The target is the co-chaperone DjlA N-terminal domain-containing protein from Planctomycetia.

Target sequence: MATIQGIAGSKEAAIIARIVHPEKDDAPDDDIARAMLRLSLDQSDLDRLHELVVKNQDDALTPAEKTELESYLRISLMIDLMHAKALCTLKKHG

Starting minibinder sequence: SRQEIIIEEIEIFLQNFIEKLKKFPPTKNNKSFFEDFADELVALFRKLSKETRKKAKELAVKMLSENGLNEARDVFVEAIEELEKE

The predicted pose of the binder on its target:
Amino acid sequence: MATIQGIAGSKEAAIIARIVHPEKDDAPDDDIARAMLRLSLDQSDLDRLHELVVKNQDDALTPAEKTELESYLRISLMIDLMHAKALCTLKKHG
Amino acid sequence: SRQEIIIEEIEIFLQNFIEKLKKFPPTKNNKSFFEDFADELVALFRKLSKETRKKAKELAVKMLSENGLNEARDVFVEAIEELEKE
Repeated sequence: MATIQGIAGSKEAAIIARIVHPEKDDAPDDDIARAMLRLSLDQSDLDRLHELVVKNQDDALTPAEKTELESYLRISLMIDLMHAKALCTLKKHG
Repeated sequence: SRQEIIIEEIEIFLQNFIEKLKKFPPTKNNKSFFEDFADELVALFRKLSKETRKKAKELAVKMLSENGLNEARDVFVEAIEELEKE
């Protein structure tokens, strides 16, 4: 996964986002949608993200930590997209 | 309809994005992050008909403005205006 290597640019995140938003048919089936809702940052990643946000507020990030924070924020953006698509899929089956 | 489902996806994505930024506010000069956000939002807009894009744009701008996300809004508006020229 691109998140464990640190993302240097937006191209990798865009590619991953397209994987979760197939171009031909935007709706995953219900089983995939439910799995997508379970994907989230684990607790150690949430703790690290919080640490980086606090350092950012204090203007204490190193350049490497700025890159790390950007990677977390991009992955969080992809999670937002997955959850939105999954919720829409499950709602339309009502 | 598919158009209505895509609009709902856009709205939920924006709600999730806004809630995340309340917890993890970006620093000043996070233009690249807002450009990535705008690219993803424009990708959702590409799935909409031209007539539906107008209403969806008004919704997105309103949601971002009402939540104080003016930089994200401005980056999105610039990006969607390029799509509108196609």

Every structure and outcome here is a computed prediction about the binding interface, and none has been measured.

Imagine a binder that differs from the starting design only by S32K. How would its affinity compare? It is predicted to be higher. In the binder's second helix, S32 only grazes the target's E70, and the lysine finds no steady partner, so the contacts do not explain the gain. S32K is carried forward as the running best.

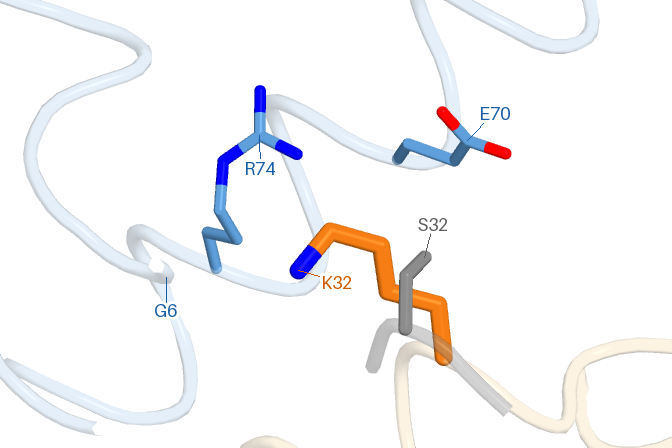
S32K near the target's E70 and R74, with the old side chain gray, the new one orange and target residues blue. Each close-up shows one of several predicted models, with close polar atoms joined by dashes; the text goes by what most predictions agree on, which may be fewer bonds.

Is the K20L variant a stronger binder than the running best? No, it is predicted to be far weaker. K20, in the first helix, rests against the target's S76 and forms a salt bridge with D80. With leucine, the binder cannot be placed reliably, which suggests that this acidic spot needs a polar partner.

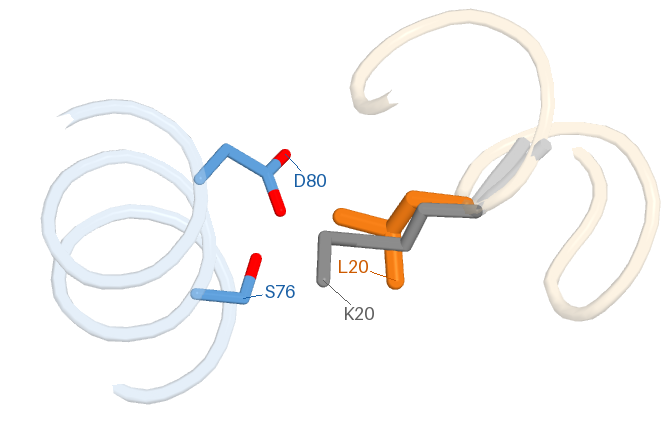
K20L, laid onto the earlier design's pose, with the target's S76 and D80.

Does the I5V variant gain or lose affinity? Neither; predicted affinity is about the same. Early in the first helix, I5 lies against the target's K92, while the shorter valine just brushes C88. That hydrophobic contact seems to matter little, and the running best stands.

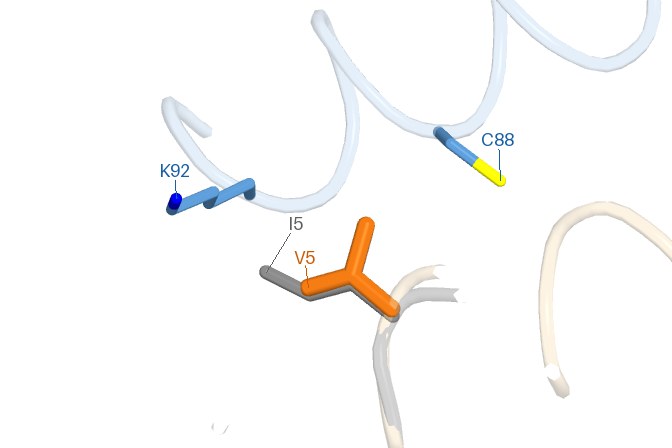
I5V with the target's C88 and K92.

Does E40W affect how the binder binds? It seems to: predicted binding weakens sharply. E40, in the second helix, hydrogen-bonds to the target's H21 and sits against L77 and L81. The tryptophan variant has no dependable binding pose, perhaps because its large, rigid rings do not fit there.

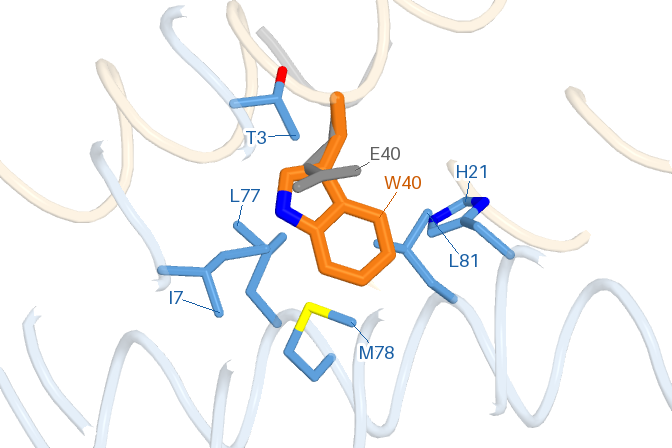
E40W, laid onto the earlier design's pose, with the target's H21, L77, M78 and L81.

Suppose we make E9L, P26V and F33L together. How would affinity compare with the running best? It is predicted to be far lower. In the first helix, leucine at 9 keeps contact with the target's A84 but gives up the salt bridge to K85. Valine at loop position 26 newly reaches the target's L69, and second-helix position 33 trades L73 for R74. The whole binder shifts, and its I12 loses the target's L87 and C88. The missing salt bridge is a suspect, but no single substitution can be blamed.

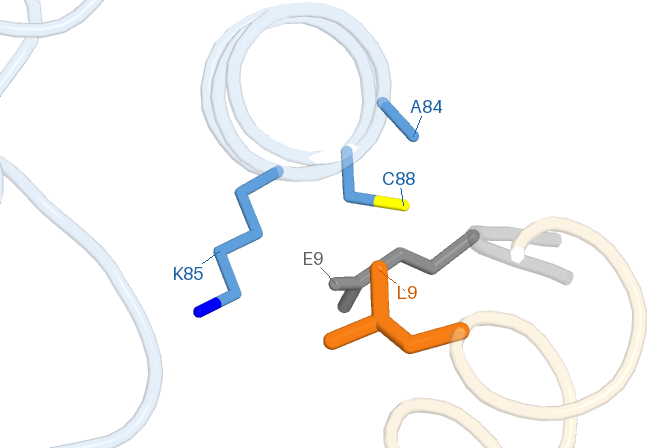
E9L with the target's A84, K85 and C88.

Is the E9K variant stronger than the running best? No, its predicted binding is much weaker. The lysine touches the target's A84 and C88, but a positive charge replaces the acid that paired with K85. Both variants that remove E9 fare badly, so that pairing probably matters, and here repulsion may add to the cost.

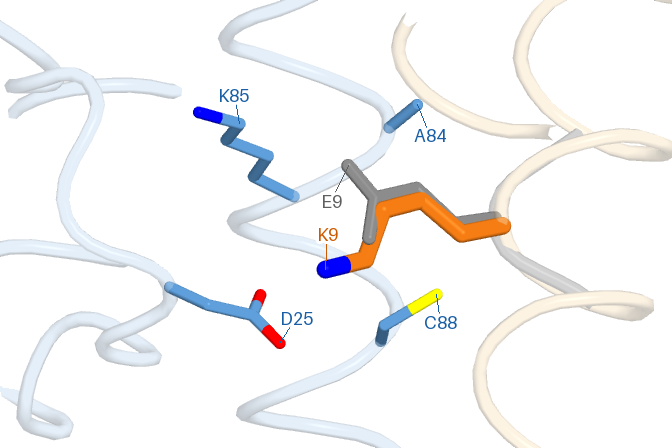
E9K with the target's A84, K85 and C88.

Tell me whether the neighboring substitution, E8Q, gains or loses affinity. It does neither in the prediction. Glutamine keeps the contact with the target's C88 but drops the salt bridge to K91. Salt bridges evidently differ in value, and this one appears dispensable. The running best is unchanged.

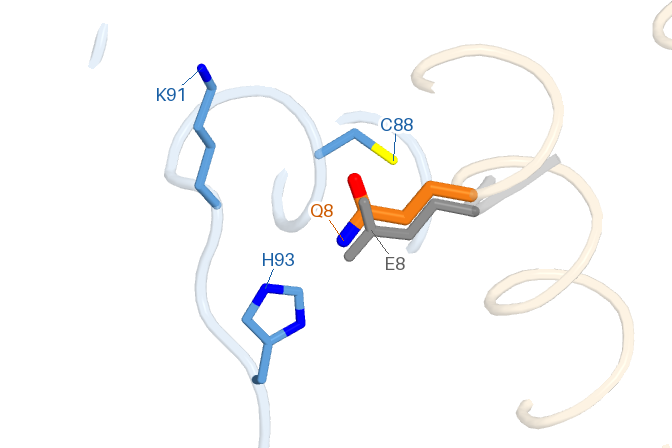
E8Q with the target's C88, K91 and H93.

Does K28P affect binding? It seems to: predicted binding weakens. K28, in the loop between the binder's first two helices, makes a backbone hydrogen bond to the target's N56, whereas proline makes no lasting contact. Proline lacks a backbone NH and restricts the chain's shape, and either could cost that bond.

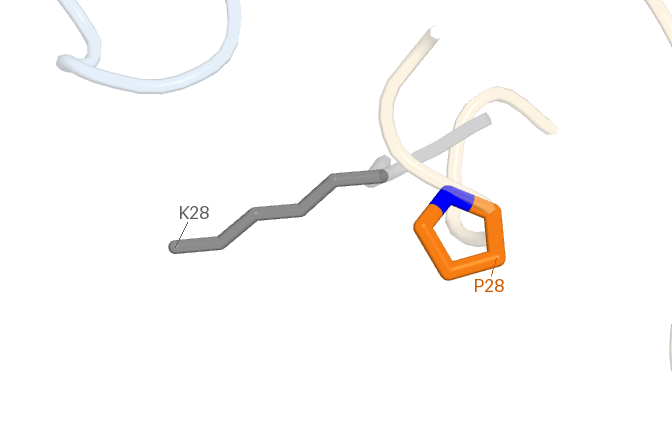
K28P, with the old binder laid onto the new pose and no target residue close enough to draw.

Imagine the running best with only K20H changed. How would its affinity compare? It is predicted to be comparable. Histidine still lies against the target's S76, and a hydrogen bond to D80 replaces the salt bridge. Set beside leucine, this suggests that a suitable polar bond to D80 can be enough without a full positive charge. With no gain, K20 stays.

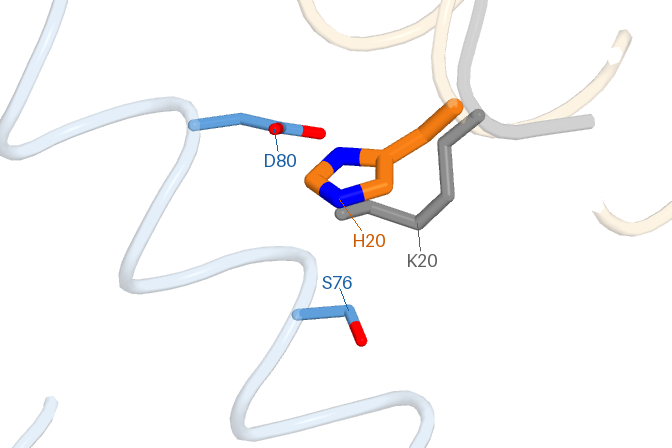
K20H with the target's S76 and D80.

Is the N16H variant a stronger binder? No, it is predicted to be equivalent. In the first helix, asparagine and histidine both rest against the target's D80. The ring finds no new partner, and the substitution is not kept.

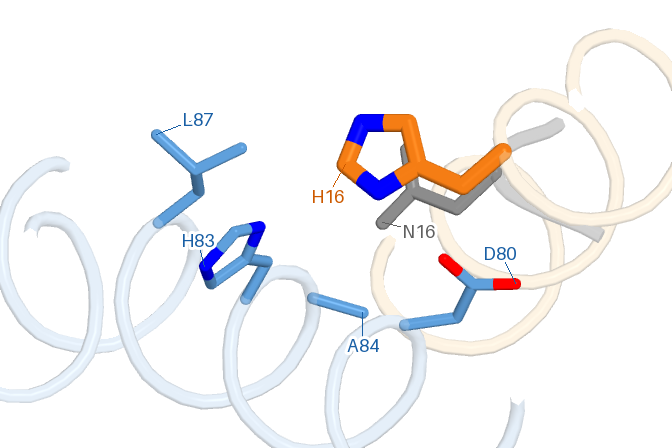
N16H with the target's D80, H83, A84 and L87.

Does the N30M variant gain or lose affinity? It is predicted to gain. At the start of the second helix, N30 makes only glancing contact with the target's N56, while methionine settles against L73. A flexible, nonpolar side chain covering a leucine plausibly explains the improvement. N30M joins S32K in the running best.

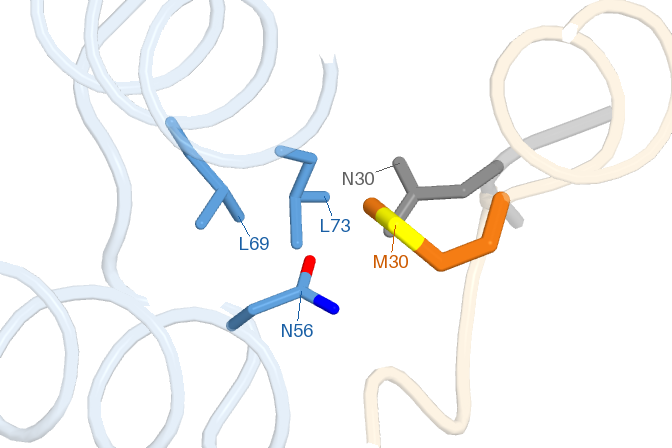
N30M with the target's N56, L69 and L73.

Tell me whether I12F, N29K and L44Y together affect binding. They seem to: predicted binding weakens greatly. In the first helix, I12 nestles among the target's A84, L87 and C88. Loop residue N29 only skims the target's D59, as second-helix L44 does L81. The variant yields no trustworthy pose. All the replacements are larger, so crowding is possible, but we cannot say which is responsible.

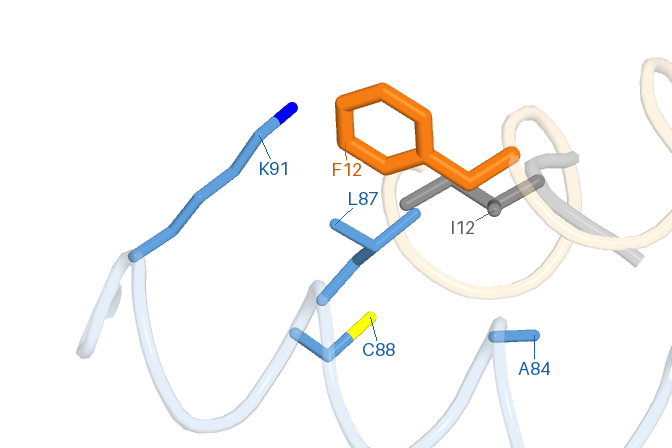
I12F, laid onto the earlier design's pose, with the target's A84, L87, C88 and K91.

Picture a version that differs from the running best only by E8V. How would its affinity compare? The prediction is roughly unchanged. Like glutamine, valine keeps the target's C88 and gives up the salt bridge to K91, again suggesting that this position does not need its charge. E8 stays.

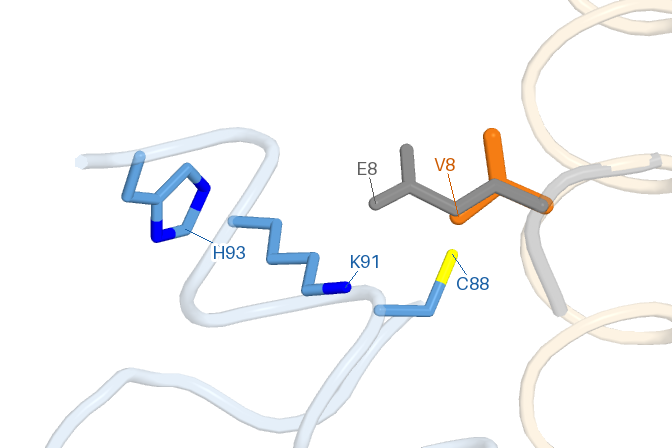
E8V with the target's C88, K91 and H93.

Is a variant with I5E, F33N and E40L stronger than the running best? Yes, it is predicted to be stronger. I5, by now only brushing the target's C88, becomes a glutamate that forms a salt bridge with K92. Asparagine at 33 keeps the contact with L73. Position 40 gives up a salt bridge it had formed with the target's R74 and its contact with L81, keeps L77, and reaches A13, I16 and A17. Leucine seems well suited to that nonpolar patch.

Elsewhere, the binder's E9 and N29 gain hydrogen bonds to the target's H21 and N56, respectively. The credit cannot be divided among the substitutions, and all three enter the running best.

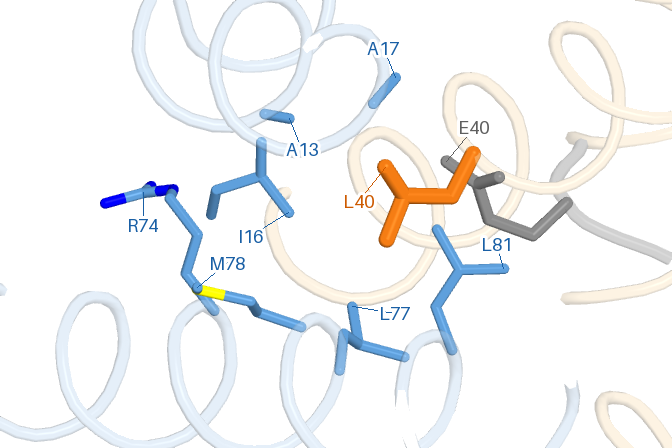
E40L with the target's A13, I16, A17, R74, L77 and L81.

Do F13L, K20Q and D36E together gain or lose affinity? They are predicted to lose a great deal. F13, in the first helix, covers the target's L77, D80 and L81. K20 bonds to S76 and D80, and D36, in the second helix, forms a salt bridge with R74. The variant has no reliable placement on the target. Each change is fairly conservative, but a smaller hydrophobe, a lost charge and a longer acid may add up, and their shares are unknown.

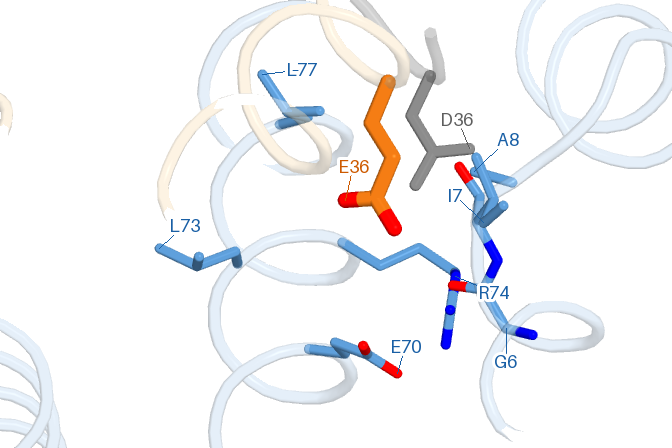
D36E with the target's E70, L73, R74 and L77.

Does N16F affect binding? It doesn't appear to, as predicted affinity holds about level. Asparagine touches only the target's D80, while phenylalanine also spreads over H83, A84 and L87. More contact does not guarantee a better design, and N16 is retained.

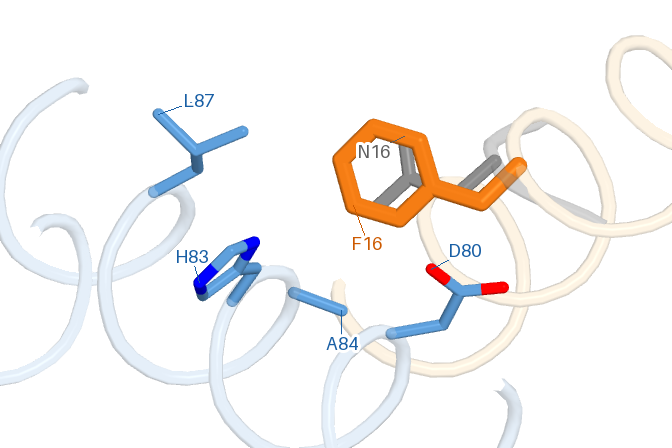
N16F with the target's D80, H83, A84 and L87.

Imagine adding R2T, F13L and L40Y to the running best. How would affinity compare? It is predicted to be lower. Near the start of the first helix, threonine gives up the salt bridge between R2 and the target's D25. Leucine at 13 keeps D80 and L81 but loses L77. Tyrosine at 40 loses the target's A17 while adding M78 and L81. Both variants containing F13L do worse, which hints that the ring matters, though neither isolates it.

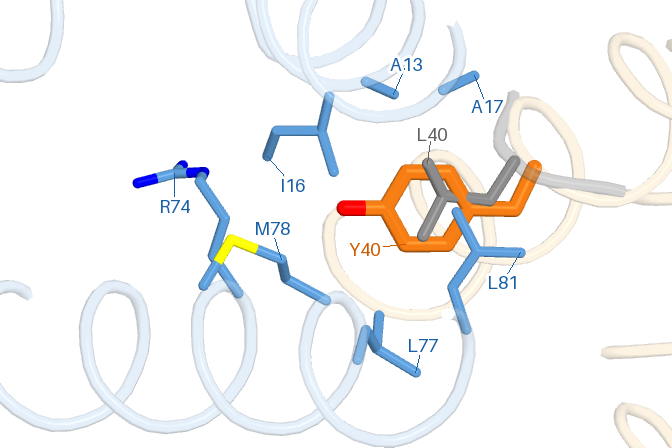
L40Y with the target's A13, I16, A17, L77, M78 and L81.

Is the F17N variant stronger than the running best? No, it is predicted to be far weaker. F17, in the first helix, presses against the target's L77, whereas asparagine hardly reaches L77 or D80. The binder's I12 also loses C88, and its N29 loses the hydrogen bond to N56. A small polar side chain probably leaves a gap in the hydrophobic heart of the interface.

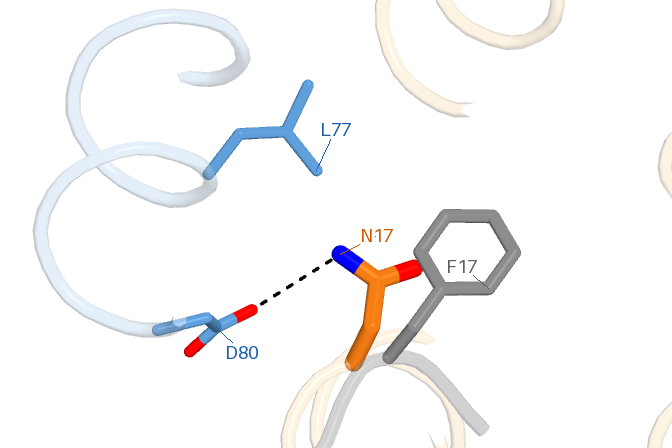
F17N with the target's L77 and D80.

The best design overall carries I5E, N30M, S32K, F33N and E40L. It has a confidently modelled interface and is predicted to bind far better than the starting design.

Final sequence: SRQEEIIEEIEIFLQNFIEKLKKFPPTKNMKKNFEDFADLLVALFRKLSKETRKKAKELAVKMLSENGLNEARDVFVEAIEELEKE

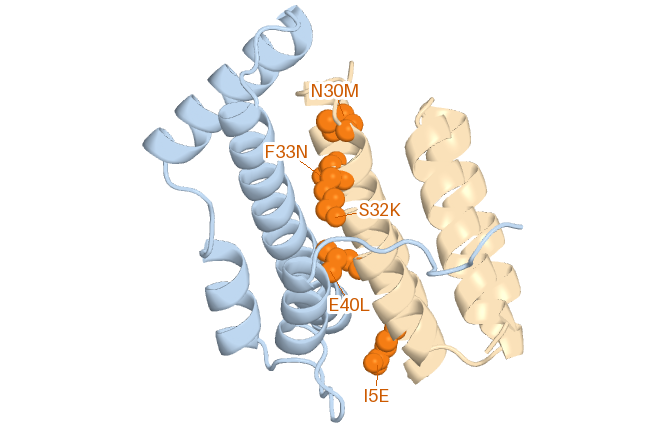
The final complex, with the target pale blue, the binder pale orange and side chains that differ from the start as orange spheres.

So what does this target want from a binder? The predictions favor hydrophobic cover along its helix bearing L73, L77 and L81. The binder's F13, F17, F37 and L40 gather around L77, with F17 the best supported by a single substitution. Methionine at binder position 30 extends the cover to L73, and I12 takes it the other way to A84, L87 and C88. At position 40, the best design uses a medium-sized nonpolar side chain that reaches the target's A13, I16 and A17.

Around that core, the predictions favor an acid at binder position 9 facing the target's K85, lysine or histidine at 20 facing D80, and a loop backbone at 28 that can bond to N56. Lysine at 32 is favored for unclear reasons, and the acid at 5 facing K92 helps only as far as its combined variant shows. Positions 8 and 16 tolerate quite different side chains. The changes to avoid are charge reversal at 9, a small polar residue at 17, leucine at 20, proline at 28 and a side chain as bulky as tryptophan at 40.